Nanobody side-chain changes at the surface of ribosomal protein bL21

The target is bL21, a protein of the large ribosomal subunit, from the Microgenomates group. The binding site consists mostly of strands, with a few adjoining loop residues, and mixes hydrophobic, polar and charged side chains. All structures and binding effects described here are computed rather than measured.

Target sequence: MKYAIIATSGTQYKIEENQIITVDKLEGEKDSTGKITSILLVVDDDKIEIGNPTVKNATVEYQIINQYQGDKVRVSKFKAKSRYRKTMGFRAQLTDIKIIKINL

Starting nanobody (VHH) sequence: QVQLQESGGGLVQAGGSLTLSCAVSGLTSSTYIIGWFRQAPGKEREFVAAIRWRGGFKYYTDSVKGRFTISRDNAKNTVFLQMNSLKPEDTAVYYCAAIPRGRHHNIMLEDAYNYWGQGTQVTVSS

Backbone model:
């Protein structure tokens, strides 16, 4: 059994190879690849590597599956002395990645 | 309130085809995900396929790739799973499930899905 706990975008994920996770935007086009190095734990059968705070030299390779936007959220802005109020729209930028390989 | 209702299960011979439907209501986020899971007798429930409402992006487990197609009908708020070239190992109860906001999740894990249908039996005879 092989899995890792990774940290990205302020969130932790338990992942195995070939799984798909949705994270905050990662740069790259669909089908491009990348690496996550913020690995908190790796379990590979009998081998357990616990990070302090991260597992040294461990990486998780991924492939970008999709880039998309989340729901629109209204953001309000107020400037005190001008009595100015501004409401702006914001959408989270999100990426689906497929976990290709967990490297120790 | 989110509701999911599966239909279209049944008995089919190996090599045959079947279409499952999932009627969806109560989801307001454009980033919601509808997934199909299946559970064979004595097995854990496993991911089959998913479709993201925004953009219509589709995801499949390897064992069904090329044989199953997930799709949606926007006007009817319905998600379909077209199952072709069915094998006895595809025999299971098939569940429709939803992630109401599809971010910061592992979409292949059942724990990511907050809403579930009651399931529909698919039986593939040899």
């Amino acid at each position: 059994m092989k899995y890792a706990i990774i940290a990205t975008s302020g969130t932790q994920y338990k992942i195995e190879e070939n799984q798909i996770i949705t994270v905050d935007k990662l740069e790259g086009e669909k089908d491009s690849t990348g690496k996550i190095t913020s690995i908190l734990l790796v379990v590979d059968d009998d081998k357990i590597e616990i990070g302090n705070p991260t597992v040294k030299n461990a990486t998780v390779e991924y492939q970008i599956i999709n880039q998309y936007q989340g729901d629109k959220v209204r953001v309000s802005k107020f400037k005190a002395k001008s009595r100015y109020r501004k409401t702006m729209g914001f959408r989270a930028q999100l990426t689906d990645i497929k976990i290709i390989k967990i490297n120790l | 309130q989110v509701q999911l209702q599966e239909s279209g299960g049944g008995l089919v011979q190996a090599g045959g085809s079947l279409t499952l439907s999932c009627a969806v209501s109560g989801l307001t986020s454009s980033t919601y995900i509808i997934g199909w899971f299946r559970q064979a007798p004595g097995k854990e429930r496993e991911f089959v396929a998913a479709i993201r409402w925004r953009g219509g992006f589709k995801y499949y487990t390897d064992s069904v790739k090329g044989r199953f197609t997930i799709s949606r009908d926007n006007a009817k708020n319905t998600v379909f799973l077209q199952m072709n070239s069915l094998k006895p190992e595809d025999t299971a109860v098939y569940y429709c499930a939803a992630i109401p906001r599809g971010r910061h999740h592992n979409i292949m894990l059942e724990d990511a899905y907050n809403y579930w249908g009651q399931g529909t039996q698919v039986t593939v005879s040899s």

Numbering runs sequentially along each chain, not by an antibody scheme. At the start, the binder's CDR3 loop lies along target residues Q19 to D24, CDR2 covers target N66, Y68 and D96, and CDR1 reaches target G70 and D71. Each round makes its swaps in the reference, the best design up to that point, and is compared with it.

Round 1 tests F57->H in CDR2. If this swap is applied, predicted binding stays flat. Binder F57 packs against target N66 and Y68. Histidine gives up the Y68 contact but stays against N66 and hydrogen-bonds to it, while binder R101 gains a salt bridge with target D71. The polar gains may offset the lost packing. The starting design remains the reference.

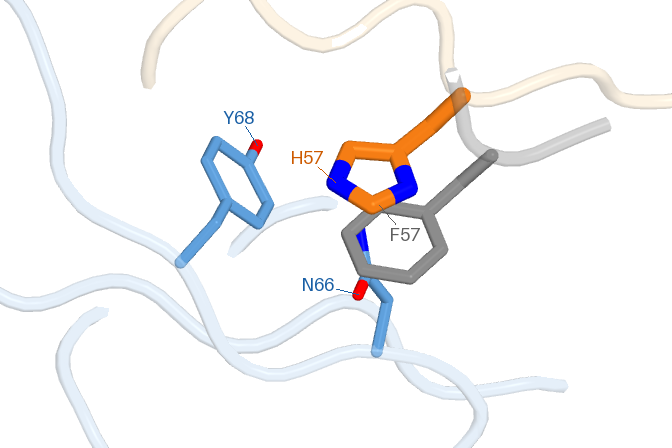
F57->H beside target N66 and Y68, with the old side chain in gray, the new one in orange and target residues in blue. The close-ups each come from a single predicted structure, whose polar contacts are dashed; the text goes by what most predictions agree on, which may be fewer bonds.

Round 2 makes Y32->T in CDR1, which pushes predicted binding upward. Neither residue has a stable contact with the target. Nearby, binder S30 gains a hydrogen bond to the backbone of target D71, while binder Y59 loses one to target N66. The effect appears indirect, perhaps because a smaller side chain lets CDR1 settle differently. T32 is carried forward.

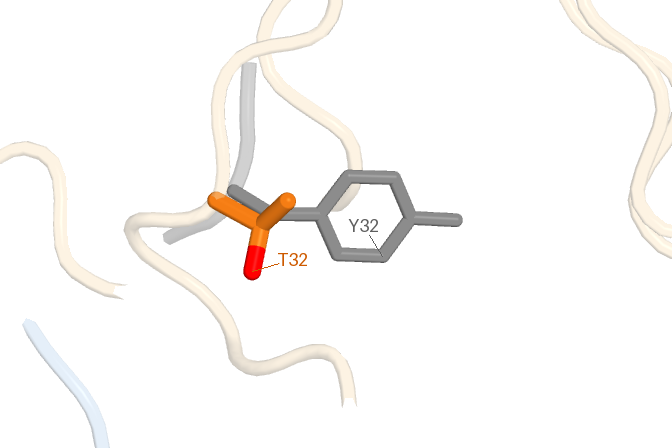
Y32->T, with no target residue close enough to be drawn.

In round 3, with H105->Y in CDR3, the binder likely ranks below the reference in predicted binding. Binder H105 makes a backbone-to-backbone hydrogen bond with target T22. Tyrosine could in principle do the same, but the variant has no reliable modelled placement on the target, so its contacts cannot explain the decline. H105 stays.

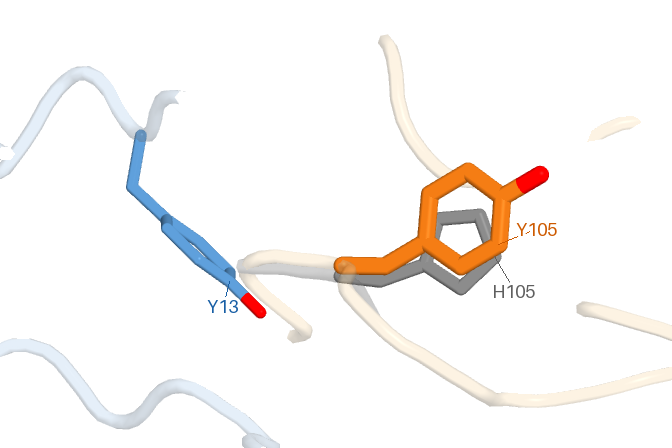
H105->Y near target Y13, with the variant laid onto the earlier design's pose.

Round 4 introduces G55->L in CDR2. Binding-wise, the variant is predicted to be greatly improved. Glycine makes no lasting contact, whereas leucine rests against target Y68, and binder F57 also gains packing on that ring. Covering an aromatic surface with a hydrophobic side chain plausibly helps, and replacing a flexible glycine may also steady the loop. L55 joins the reference.

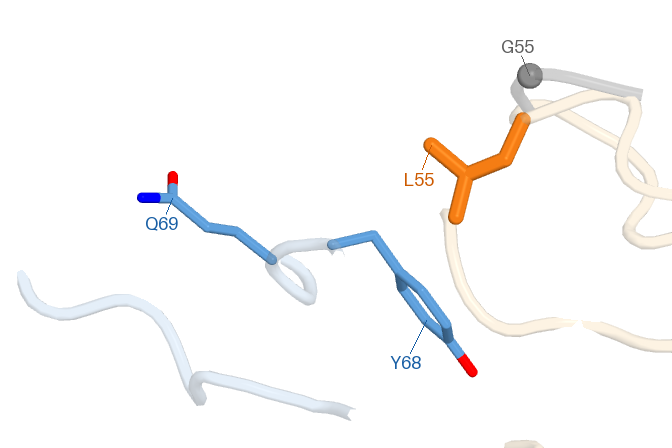
G55->L beside target Y68 and Q69.

Round 5 tries H105->Y again, now with L55 present, and the prediction flags a possible affinity gain. Tyrosine keeps the backbone bond to target T22 and adds packing against that residue. Binder H104 loses its own backbone bond to T22 but gains packing on target T11, and the bond from binder Y59 to target N66 returns. The two tests of this swap differ only at position 55, so a better-anchored CDR2 may be what lets the larger ring contribute. Y105 is kept.

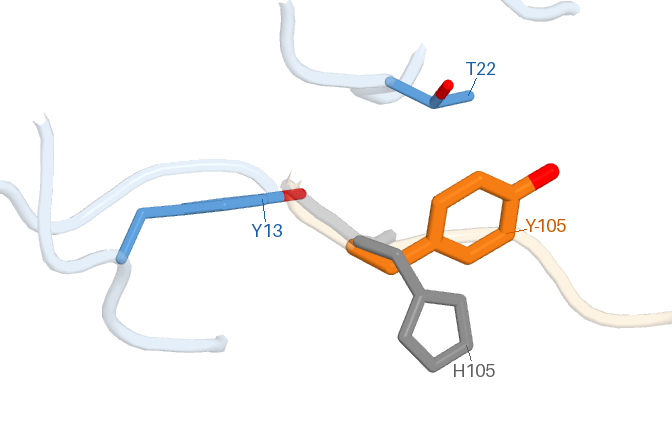
H105->Y beside target Y13 and T22.

If Y105->S is applied, as in round 6, predicted binding goes down. Serine preserves the backbone bond to target T22 but no longer packs there. Binder H104 trades its contact with target T11 for its former backbone bond to T22, and binder Y59 loses its bond to target N66. This reverses the contact changes of round 5 and suggests that the tyrosine side chain adds something beyond backbone pairing. Y105 remains.

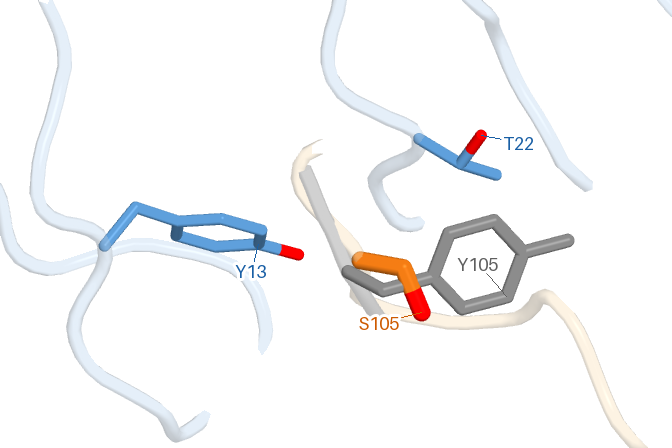
Y105->S beside target Y13 and T22.

Round 7 makes Y105->R, which pushes predicted binding sharply downward. The backbone bond to target T22 again survives without the packing, and binder H104 again leaves target T11 and bonds to T22. Length evidently does not substitute for the tyrosine ring. The contacts do not show why arginine fares worse than serine, though an unpaired charge could be costly. The swap is dropped.

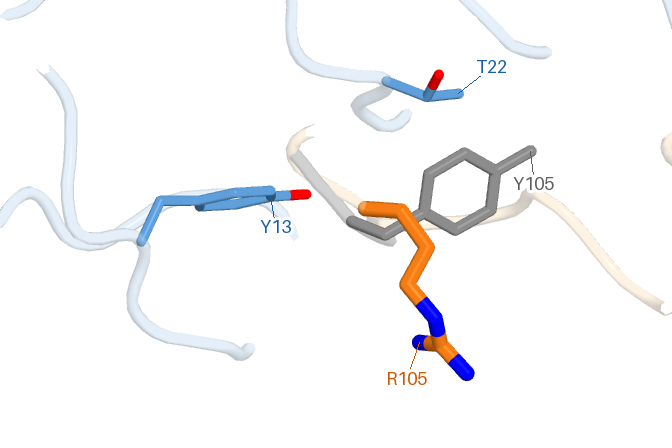
Y105->R beside target Y13 and T22.

In round 8, with R52->F in CDR2, the binder is expected to rank far below the reference. Binder R52 hydrogen-bonds to target T22 and Y68, packs against Y68 and forms a salt bridge with target D96. Phenylalanine offers neither the charge nor the hydrogen-bond donors, and the variant cannot be placed with confidence. Arginine probably ties these parts of the site together, and it is retained.

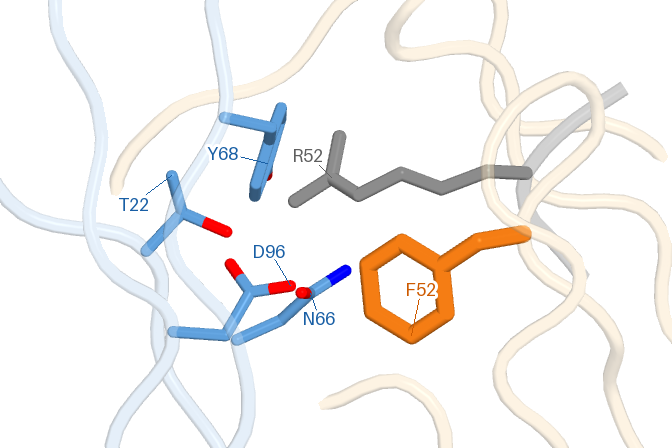
R52->F among target T22, N66, Y68 and D96.

Round 9 combines F57->W + R103->D, and the variant's predicted binding is severely impaired. In the reference, binder F57 lies against target N66 and Y68, and binder R103 in CDR3 against target A92 and L94. The variant yields no dependable complex. Tryptophan may be too bulky, or aspartate may be unwelcome near target D24, but the pair does not allow either to be blamed alone. Neither is kept.

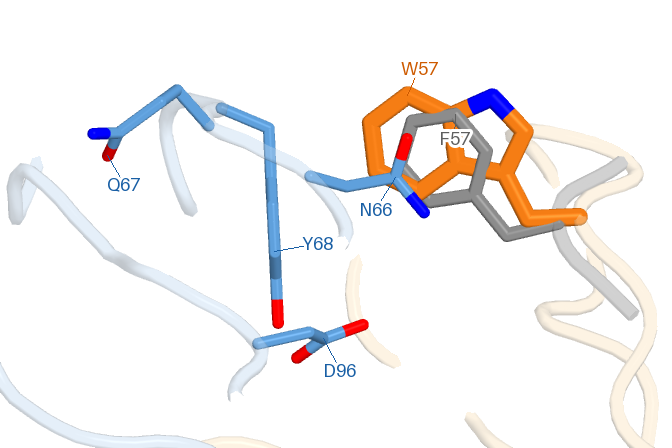
F57->W among target N66, Q67, Y68 and D96.

Round 10 tests F57->L, which is flagged as a possible loss in predicted affinity. Leucine touches the same target residues as phenylalanine, N66 and Y68, so the contacts alone do not explain the drop. Since histidine was tolerated earlier, a flat aromatic ring may fit this surface better than a branched aliphatic group. F57 stays.

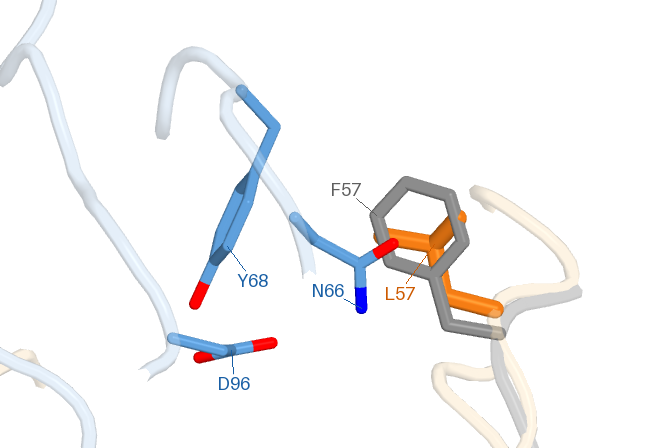
F57->L beside target N66, Y68 and D96.

If H104->V is applied in round 11, predicted binding goes down steeply. Binder H104 in CDR3 nestles among target S9, T11, V23 and D24 and hydrogen-bonds to D24, whereas valine only grazes target T22. Binder R103 gains a salt bridge with D24 but leaves target A92, and binder Y105 loses its packing on T22. Valine apparently lacks the reach and polarity this spot calls for, and the new salt bridge does not compensate. H104 is retained.

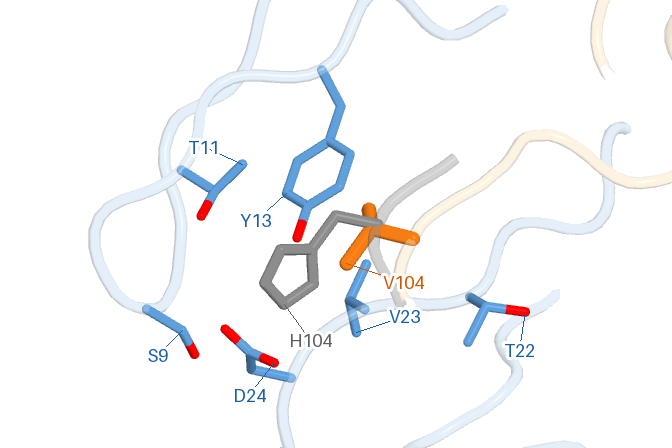
H104->V among target S9, T11, Y13, T22, V23 and D24.

Round 12 makes T31->I in CDR1, which moves predicted binding upward. Threonine only brushes target Y68, G70 and L94, and isoleucine only brushes target D71. The larger changes lie around it. Binder S29 and S30 lose their hydrogen bonds to D71, binder T32 gains one, and binder R54 forms new bonds to the backbone of target Q69 and G70. The benefit probably comes from this rearrangement more than from direct hydrophobic contact. I31 is carried forward.

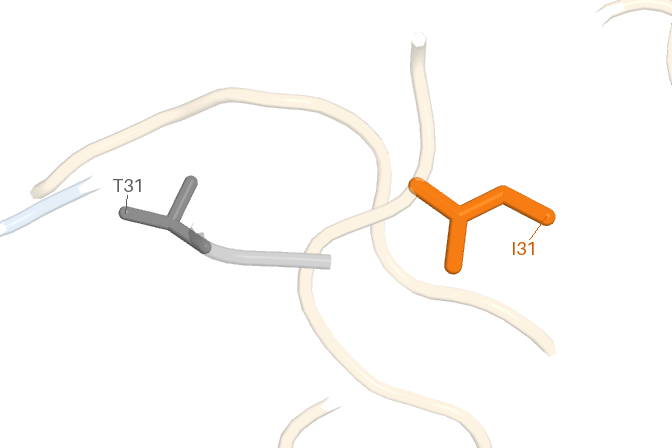
T31->I, with the old binder laid onto the new pose and no target residue close enough to be drawn.

In round 13, with K58->T in CDR2, the binder likely ranks alongside the reference in predicted binding. Although position 58 lies between the contacting binder residues F57 and Y59, neither lysine nor threonine engages the target steadily, which fits a side chain pointing away from the interface. K58 stays.

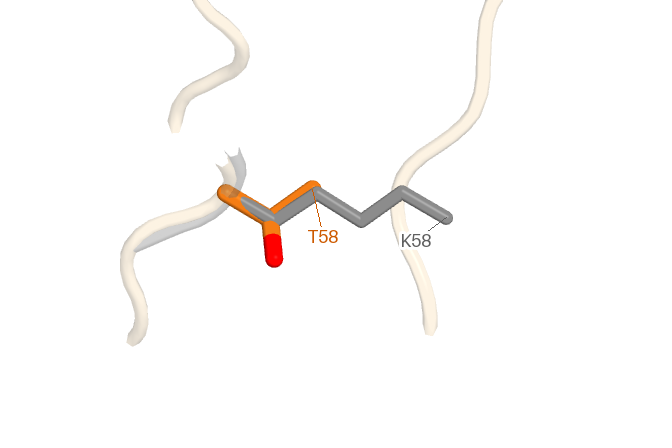
K58->T, with no target residue near enough to be drawn.

Round 14 introduces Y59->R in CDR2. Binding-wise, the variant is predicted to be heavily impaired. Binder Y59 packs against target I20 and D96 and hydrogen-bonds to D96. Arginine might seem a good partner for that aspartate, but the modelled complex becomes uncertain. Loss of the ring against I20, or added positive charge near binder R52 and target K98, could be responsible. Y59 is retained.

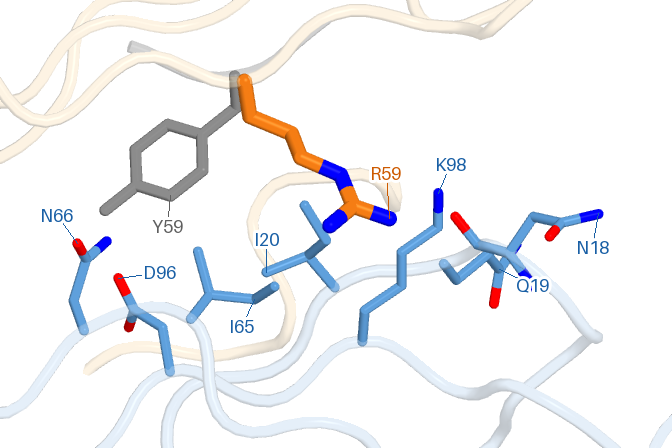
Y59->R near target N18, Q19, I20, I65, N66, D96 and K98, with the variant laid onto the earlier design's pose.

Round 15 pairs P100->V + A112->D in CDR3, and the prediction flags a possible affinity gain. Neither position holds a steady target contact before or after. Elsewhere, binder R103 gains a salt bridge with target D24 and leaves target L94, binder I107 gains packing on target I20, and binder Y59 regains its bond to target N66. A change in the shape or flexibility of CDR3 is a plausible cause, but neither swap can be credited alone. Both enter the reference.

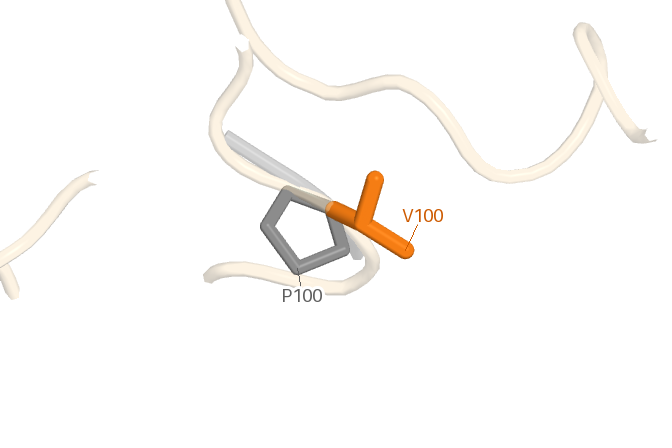
P100->V, with no target residue close enough to be drawn.

If F57->Y is applied in round 16, predicted binding stays about level. Tyrosine lies against target N66 and Y68 as phenylalanine does, and its hydroxyl finds no new partner. This agrees with the inferred preference for a modestly sized aromatic ring. F57 is left in place.

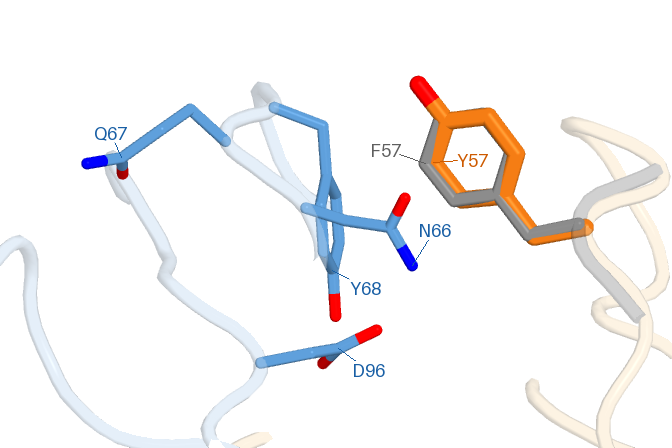
F57->Y among target N66, Q67, Y68 and D96.

Round 17 makes L55->K, which leaves predicted binding essentially where it was. Lysine gives up leucine's packing on target Y68 and only skims target Q69. Binder R54 loses its bonds to the backbone of target Q69 and G70, but also moves away from the like charge of target R91, so these effects may cancel. The result suggests that the gain in round 4 need not rest on Y68 packing alone, and that replacing glycine may itself matter. L55 stays.

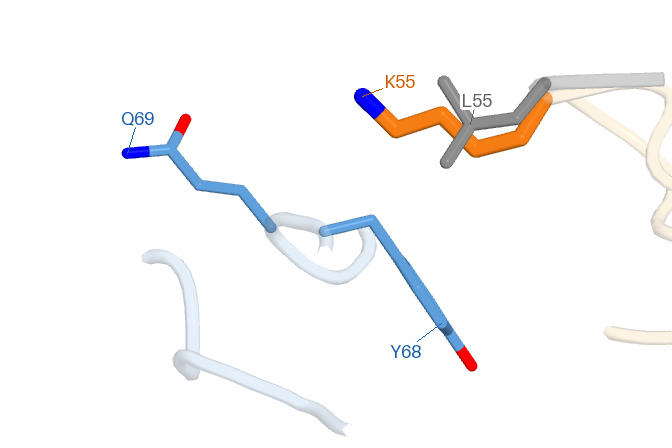
L55->K beside target Y68 and Q69.

The best design overall is the reference from round 15, which carries T31->I + Y32->T + G55->L + P100->V + H105->Y + A112->D. Its predicted binding is far better than that of the starting design, and its interface is modelled with confidence.

Final sequence: QVQLQESGGGLVQAGGSLTLSCAVSGLTSSITIIGWFRQAPGKEREFVAAIRWRLGFKYYTDSVKGRFTISRDNAKNTVFLQMNSLKPEDTAVYYCAAIVRGRHYNIMLEDDYNYWGQGTQVTVSS

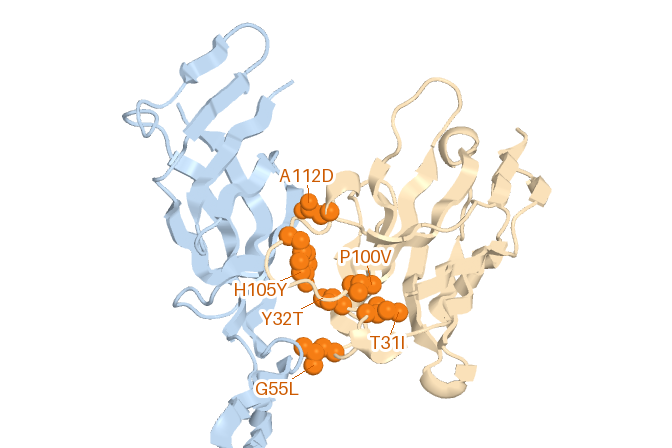
The whole final complex, with the target in pale blue, the binder in pale orange and the side chains that differ from the start as orange spheres.

The predictions favor a binder that holds two neighboring parts of this target. Along the strand containing target I20 and T22, CDR3 pairs backbone to backbone through binder Y105 and I107, while binder N106 and M108 cover target Q19 and its neighbors. Position 104 favors histidine, which fits beside target S9, T11 and V23 and bonds to D24. Position 105 favors tyrosine against target T22, though only once L55 is present. Around target N66, Y68 and D96, the predictions favor arginine at binder position 52, tyrosine at 59, a modestly sized aromatic ring at 57, and a longer side chain such as leucine or lysine instead of glycine at 55. Positions with little direct contact also matter, with I31, T32 and the V100 and D112 pair favored, probably through loop shape.

The predictions argue against removing the charge and hydrogen bonding of binder R52, shortening H104 to valine, placing arginine at 59 or 105, serine at 105 or leucine at 57, and combining W57 with D103. Like charges remain close between binder R54 and target R91 and between binder K65 and target K98, and no round tests either pairing directly.